A tryptophan on a loop is the landmark of this site on an alphaproteobacterial riboflavin kinase, where helices and strands contribute further aromatic and aliphatic side chains. The binder is a 118-residue nanobody. None of its variants was made or assayed, so all structures and binding effects are predictions.

Target sequence: MARQIITGTLFTGVGQATGFTRMDWAREAFQARVGIDPFPGTVNLRIDDEEAQAGWVRVRASAGIVIQPPRSDWCNARCYRARIAGSIEAAIVLPEIGGYPKDQVELIAPVGVRAALGIADGDRVSIEVEIDD

Starting nanobody: QVQLVESGGGLVQAGGSLRLSCAASGSTLSGFFVGWYRQAPGKQRDFLAVIISPSSIDYADSVKGRFTISRDNAKNTAYLQMNSLKVEDTAVYYCAAFPPFSFFQIYWGQGTQVTVSS

Numbering runs sequentially along each chain, without an antibody scheme. At the start, the nanobody's CDR3 loop sets Phe103 and Phe104 against target residues including Phe20, Val93 and that tryptophan, Trp74. CDR1, CDR2 and the framework meet the target loop from Ile97 to Pro101. Each round makes two replacements in the incumbent, the best nanobody so far.

## Round 1: positions 52 and 100

What does Ile52→Trp/Pro100→Ile do? Predicted binding is reduced. Ile52 rests on target Pro101, while Pro100 only grazes the target around Val14. The variant cannot be placed reliably, so added bulk and a loosened CDR3 are only guesses at the cause.

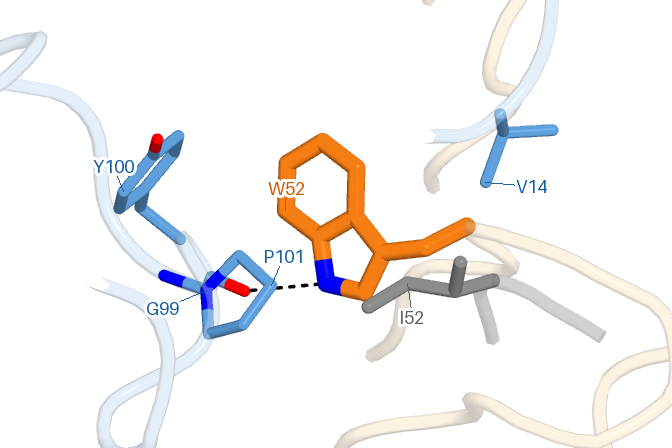
Ile52→Trp beside target Tyr100 and Pro101, with the old side chain gray, the new one orange and target residues blue. In every panel, a dashed line is a polar contact in that particular model; the discussion ignores those that don't recur across predictions.

## Round 2: positions 50 and 101

How does Val50→Asn/Phe101→Gly fare? It ranks higher and becomes the incumbent. Asn50 still touches target Gly99 and adds a hydrogen bond to its backbone. Gly101 keeps the backbone hydrogen bond to target Phe20 and adds one to Gly19, perhaps because glycine allows a closer approach. Either replacement could be responsible.

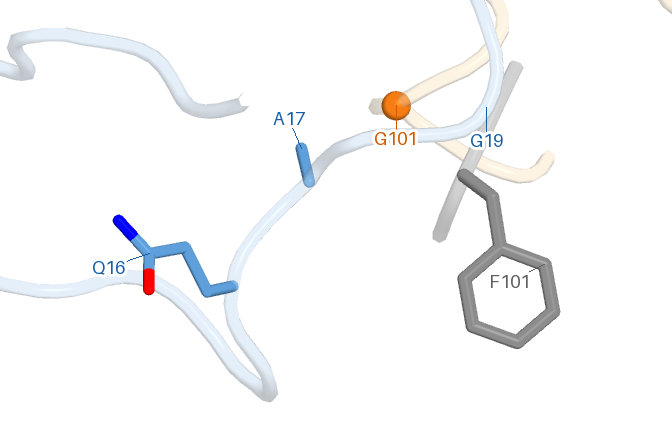
Phe101→Gly near target Gln16, Ala17 and Gly19.

## Round 3: positions 33 and 104

What about Phe33→Tyr/Phe104→Gln? The predicted loss is large. Phe104 nestles among target Trp25, Phe30, Ile67 and Pro69. Polar glutamine, probably ill suited there, keeps the backbone bond to target Cys75 but otherwise meets only Ala17. The nanobody shifts, and Tyr33 lacks the contact with target Tyr100.

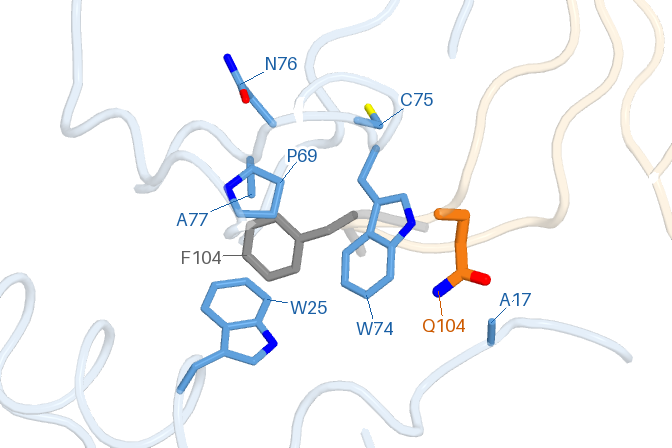
Phe104→Gln with target Ala17, Trp25, Pro69 and Cys75.

## Round 4: positions 31 and 101

Where does Gly31→Asn/Gly101→Asp land? It ranks far lower. Position 31 hardly engages the target in either form. Asp101 lies against target Gly15 and Ala17, without the backbone bonds to Gly19 and Phe20, suggesting that aspartate disrupts this main-chain pairing.

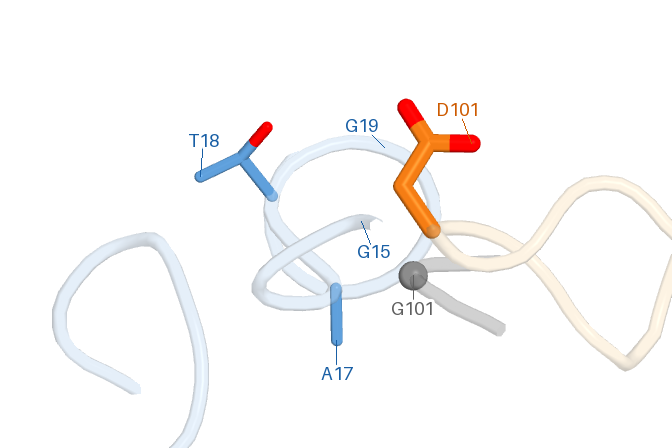
Gly101→Asp near target Gly15, Ala17 and Gly19.

## Round 5: positions 30 and 104

What follows from Ser30→Phe/Phe104→Leu? The modelled interface deteriorates sharply. Binder position 30 makes no lasting contact. Leu104 still reaches target Trp25 and Ala77, but loses Ile67, Pro69 and the Cys75 hydrogen bond as the nanobody moves. Hydrophobicity alone seems insufficient here.

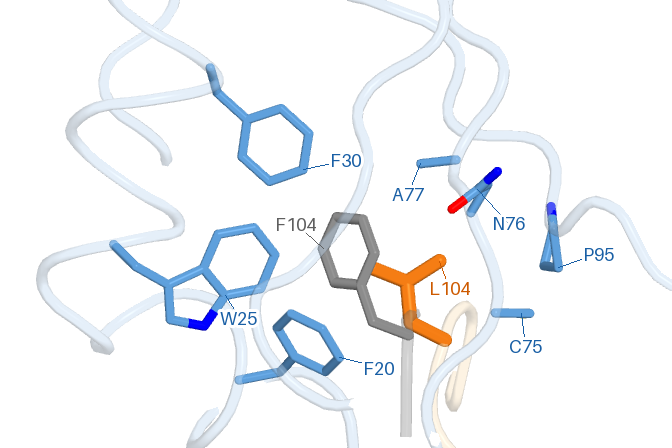
Phe104→Leu among target Phe20, Trp25, Cys75 and Ala77.

## Round 6: positions 103 and 106

How does Phe103→Ala/Ile106→Val compare? It is computed to be unfavorable. Phe103 spans a largely hydrophobic pocket of target Phe20, Phe30, Thr42, Val93, Pro95, Glu106 and Ile108, where alanine reaches only Phe20 and Val93. Val106 preserves the contacts with target Cys75 and Ile97, making the emptied pocket the likelier cause.

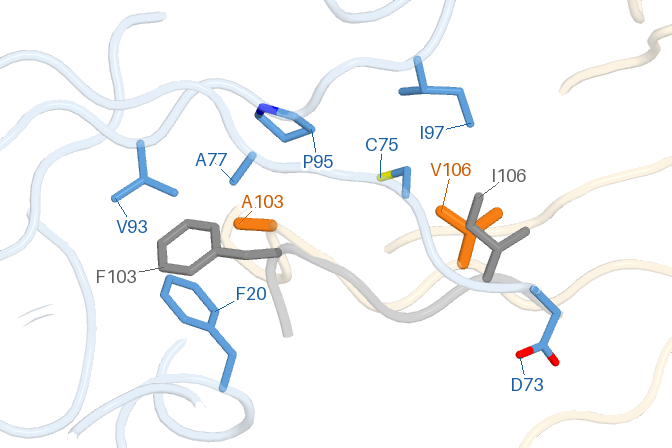
Phe103→Ala/Ile106→Val with target Phe20, Cys75, Val93 and Ile97.

## Round 7: positions 105 and 106

And Gln105→Glu/Ile106→Phe? Predicted binding is greatly reduced. Both positions keep their target partners: Trp74 for 105, Cys75 and Ile97 for 106. However, binder Phe98 leaves target Ile97, and Gly101 loses its bond to target Phe20. The added bulk or charge may distort CDR3.

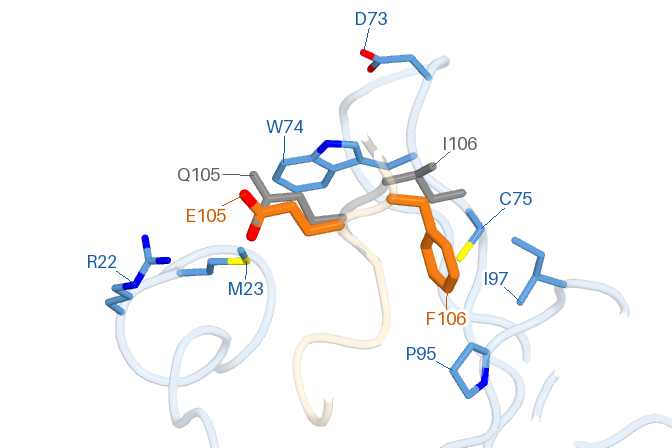
Gln105→Glu/Ile106→Phe beside target Trp74, Cys75 and Ile97.

## Round 8: positions 50 and 106

What does Asn50→Val/Ile106→Val bring? It gives a predicted gain and takes over as incumbent, retaining Gly101. Restoring Val50 gives up the hydrogen bond to target Gly99, which therefore looks dispensable. The smaller Val106 still touches target Cys75 and Ile97. These contacts do not explain the gain.

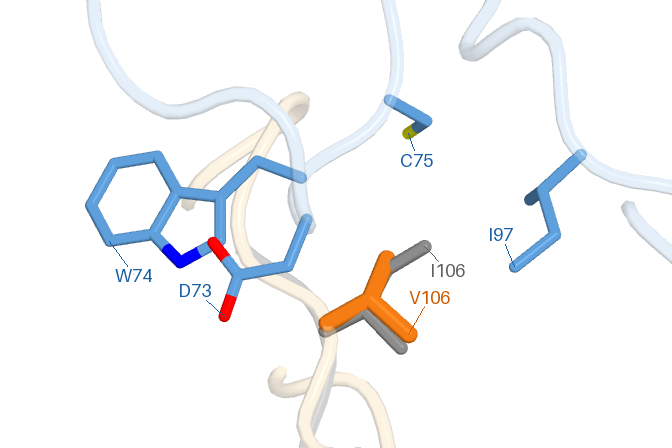
Ile106→Val next to target Cys75 and Ile97.

## Round 9: positions 103 and 105

How does Phe103→Ala/Gln105→Arg rank? It ranks lower. Arg105 lies on target Trp74 just as glutamine does, whereas Ala103 retains only target Phe20. The missing ring again seems to be the cost.

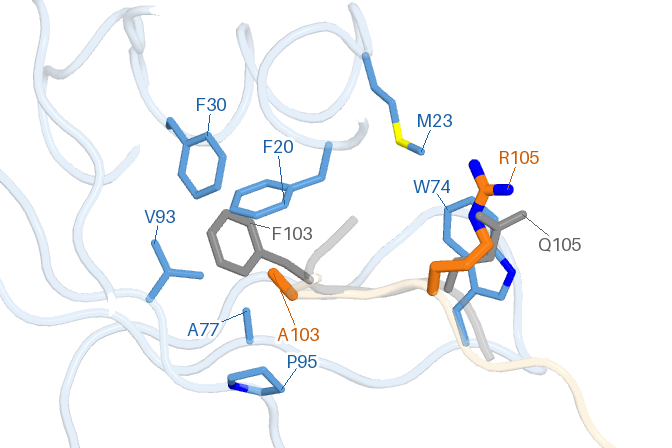
Phe103→Ala/Gln105→Arg with target Phe20, Trp74 and Val93.

## Round 10: positions 33 and 105

What happens with Phe33→Ile/Gln105→Arg? Predicted binding is essentially unchanged, and the incumbent stays. Ile33 loses target Tyr100 and merely brushes Pro101, while Arg105 keeps target Trp74. Unless their effects cancel, both replacements appear tolerated.

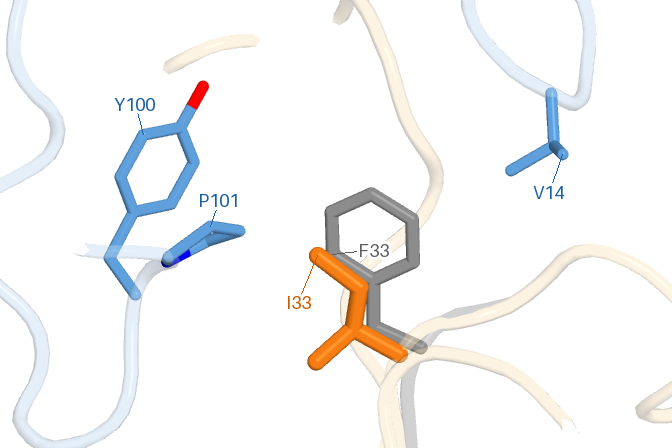
Phe33→Ile near target Val14, Tyr100 and Pro101.

## Round 11: positions 104 and 105

What comes of Phe104→Tyr/Gln105→Ser? The pair is computed to be strongly unfavorable. Tyr104 keeps the bond to target Cys75 and gains Phe20, but loses Phe30, Ile67 and Asn76. Ser105 stays on target Trp74, while binder Val106 loses its partners. A hydroxyl may sit poorly in the mostly nonpolar space around 104.

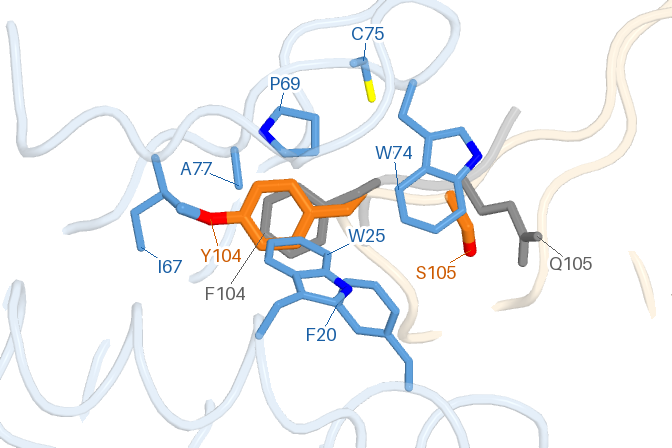
Phe104→Tyr/Gln105→Ser among target Trp25, Ile67, Pro69 and Trp74.

## Round 12: positions 103 and 105

Where does Phe103→Leu/Gln105→Pro lead? It brings a large predicted loss. No dependable arrangement emerges to show what becomes of the pocket contacts or the contact with target Trp74. Leucine may underfill the pocket, or proline may bend CDR3 out of shape.

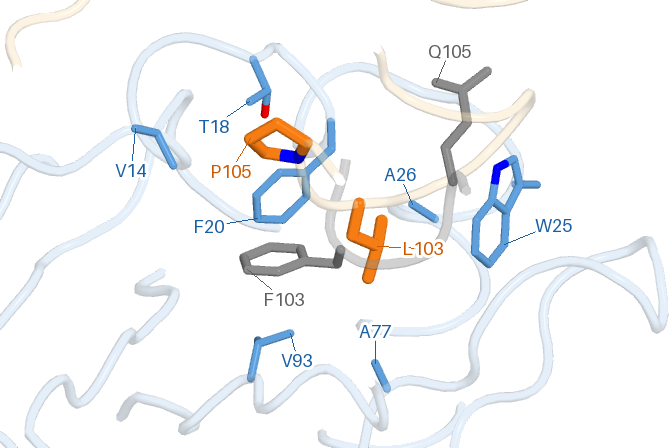
Phe103→Leu/Gln105→Pro with target Phe20, Trp25 and Val93.

## Round 13: positions 55 and 103

What is the effect of Ser55→Gly/Phe103→Ala? The modelled interface deteriorates. Position 55 has no stable target partner before or after, and Ala103 touches only target Phe20. Every pairing with this alanine has lost ground, which points to the ring's importance.

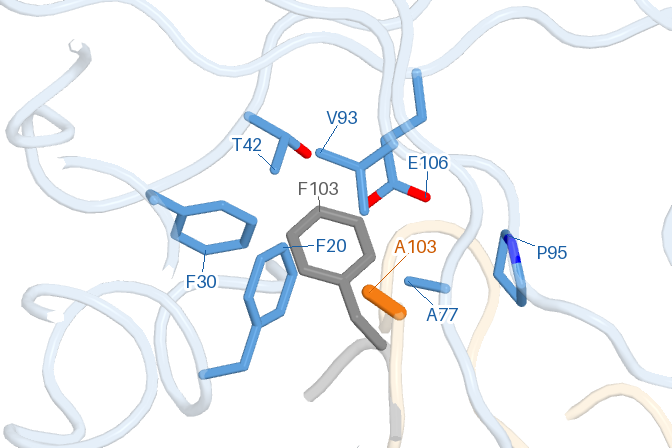
Phe103→Ala among target Phe20, Phe30, Val93 and Pro95.

## Round 14: positions 33 and 103

How about Phe33→Asp/Phe103→Trp? Predicted binding is much reduced. The variant's placement is too uncertain to read contacts from. Tryptophan may be too big for the pocket, and aspartate puts a charge where a ring lay against target Tyr100 and Pro101.

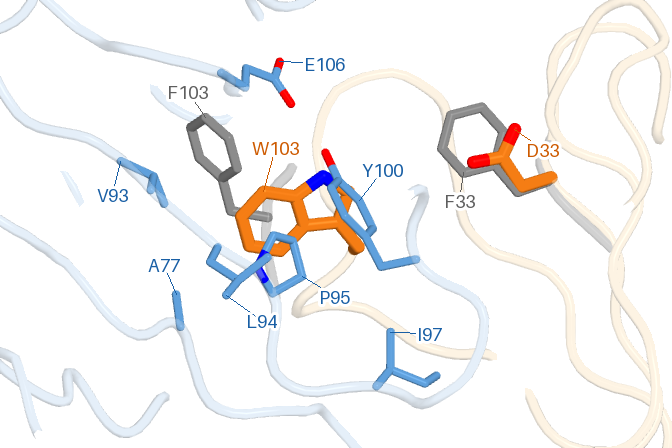
Phe33→Asp/Phe103→Trp overlaid on the incumbent's pose, with target Val93, Pro95 and Tyr100.

## Round 15: positions 52 and 100

What does Ile52→Val/Pro100→Met yield? The result is a predicted loss. The shorter Val52 no longer reaches target Pro101, while Met100 touches target Val14 as proline does. Either the missing contact or the loss of proline's rigidity could matter.

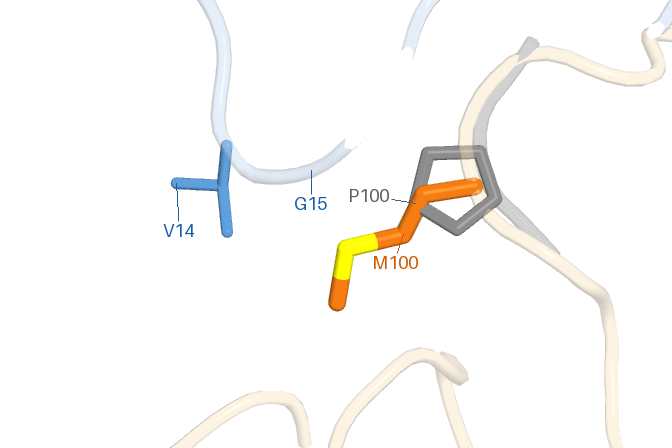
Pro100→Met beside target Val14 and Gly15.

## Round 16: positions 98 and 106

How does Phe98→Glu/Val106→Gly turn out? It ranks far lower. In the incumbent, both side chains lean on target Ile97. Charging one and removing the other plausibly uncovers that hydrophobic residue, though there is no reliable model to confirm it.

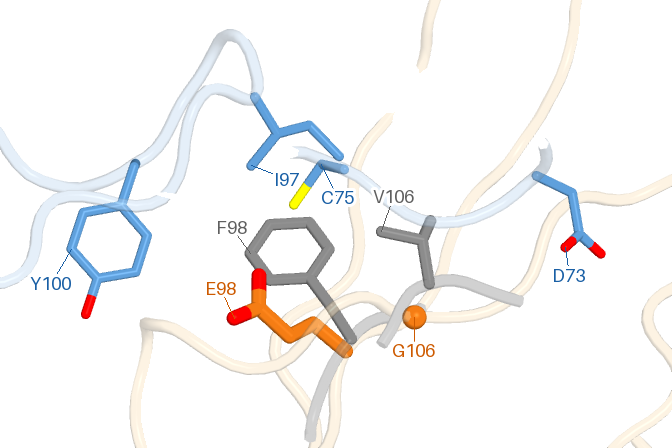
Phe98→Glu/Val106→Gly overlaid on the incumbent's pose, with target Cys75 and Ile97.

## What this target wants

The best design comes from round 8. It differs from the start by Phe101→Gly/Ile106→Val and ranks far higher, with a confidently modelled interface.

Final nanobody: QVQLVESGGGLVQAGGSLRLSCAASGSTLSGFFVGWYRQAPGKQRDFLAVIISPSSIDYADSVKGRFTISRDNAKNTAYLQMNSLKVEDTAVYYCAAFPPGSFFQVYWGQGTQVTVSS

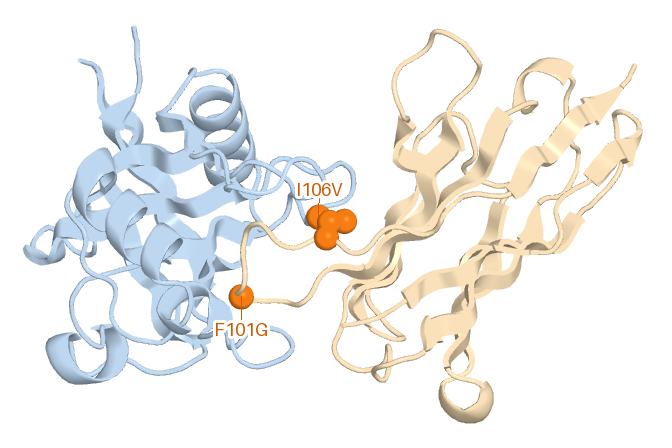
The final complex, with the target pale blue, the binder pale orange and Phe101→Gly/Ile106→Val as orange spheres.

The predictions favor adjacent phenylalanines at binder positions 103 and 104. The first fills the pocket around target Val93, and the second lies against target Trp25 and Pro69 while pairing with the Cys75 backbone. Every variant altering either ring ranks lower, though each also carries a second replacement.

Around this core, they favor glycine at 101, bonded to the target Phe20 backbone, and a compact valine at 106 that joins Phe98 on target Ile97. Binder Tyr37, Phe47, Val50 and Ile52 line the target loop beginning there, and binder Pro100 meets target Val14. Binder positions 33 and 105 appear to accept isoleucine and arginine.

The models argue against shrinking or enlarging the ring at 103, and against polar or aliphatic side chains at 104. More tentatively, they disfavor acidic residues at 98 or 101 and extremes of size at 106.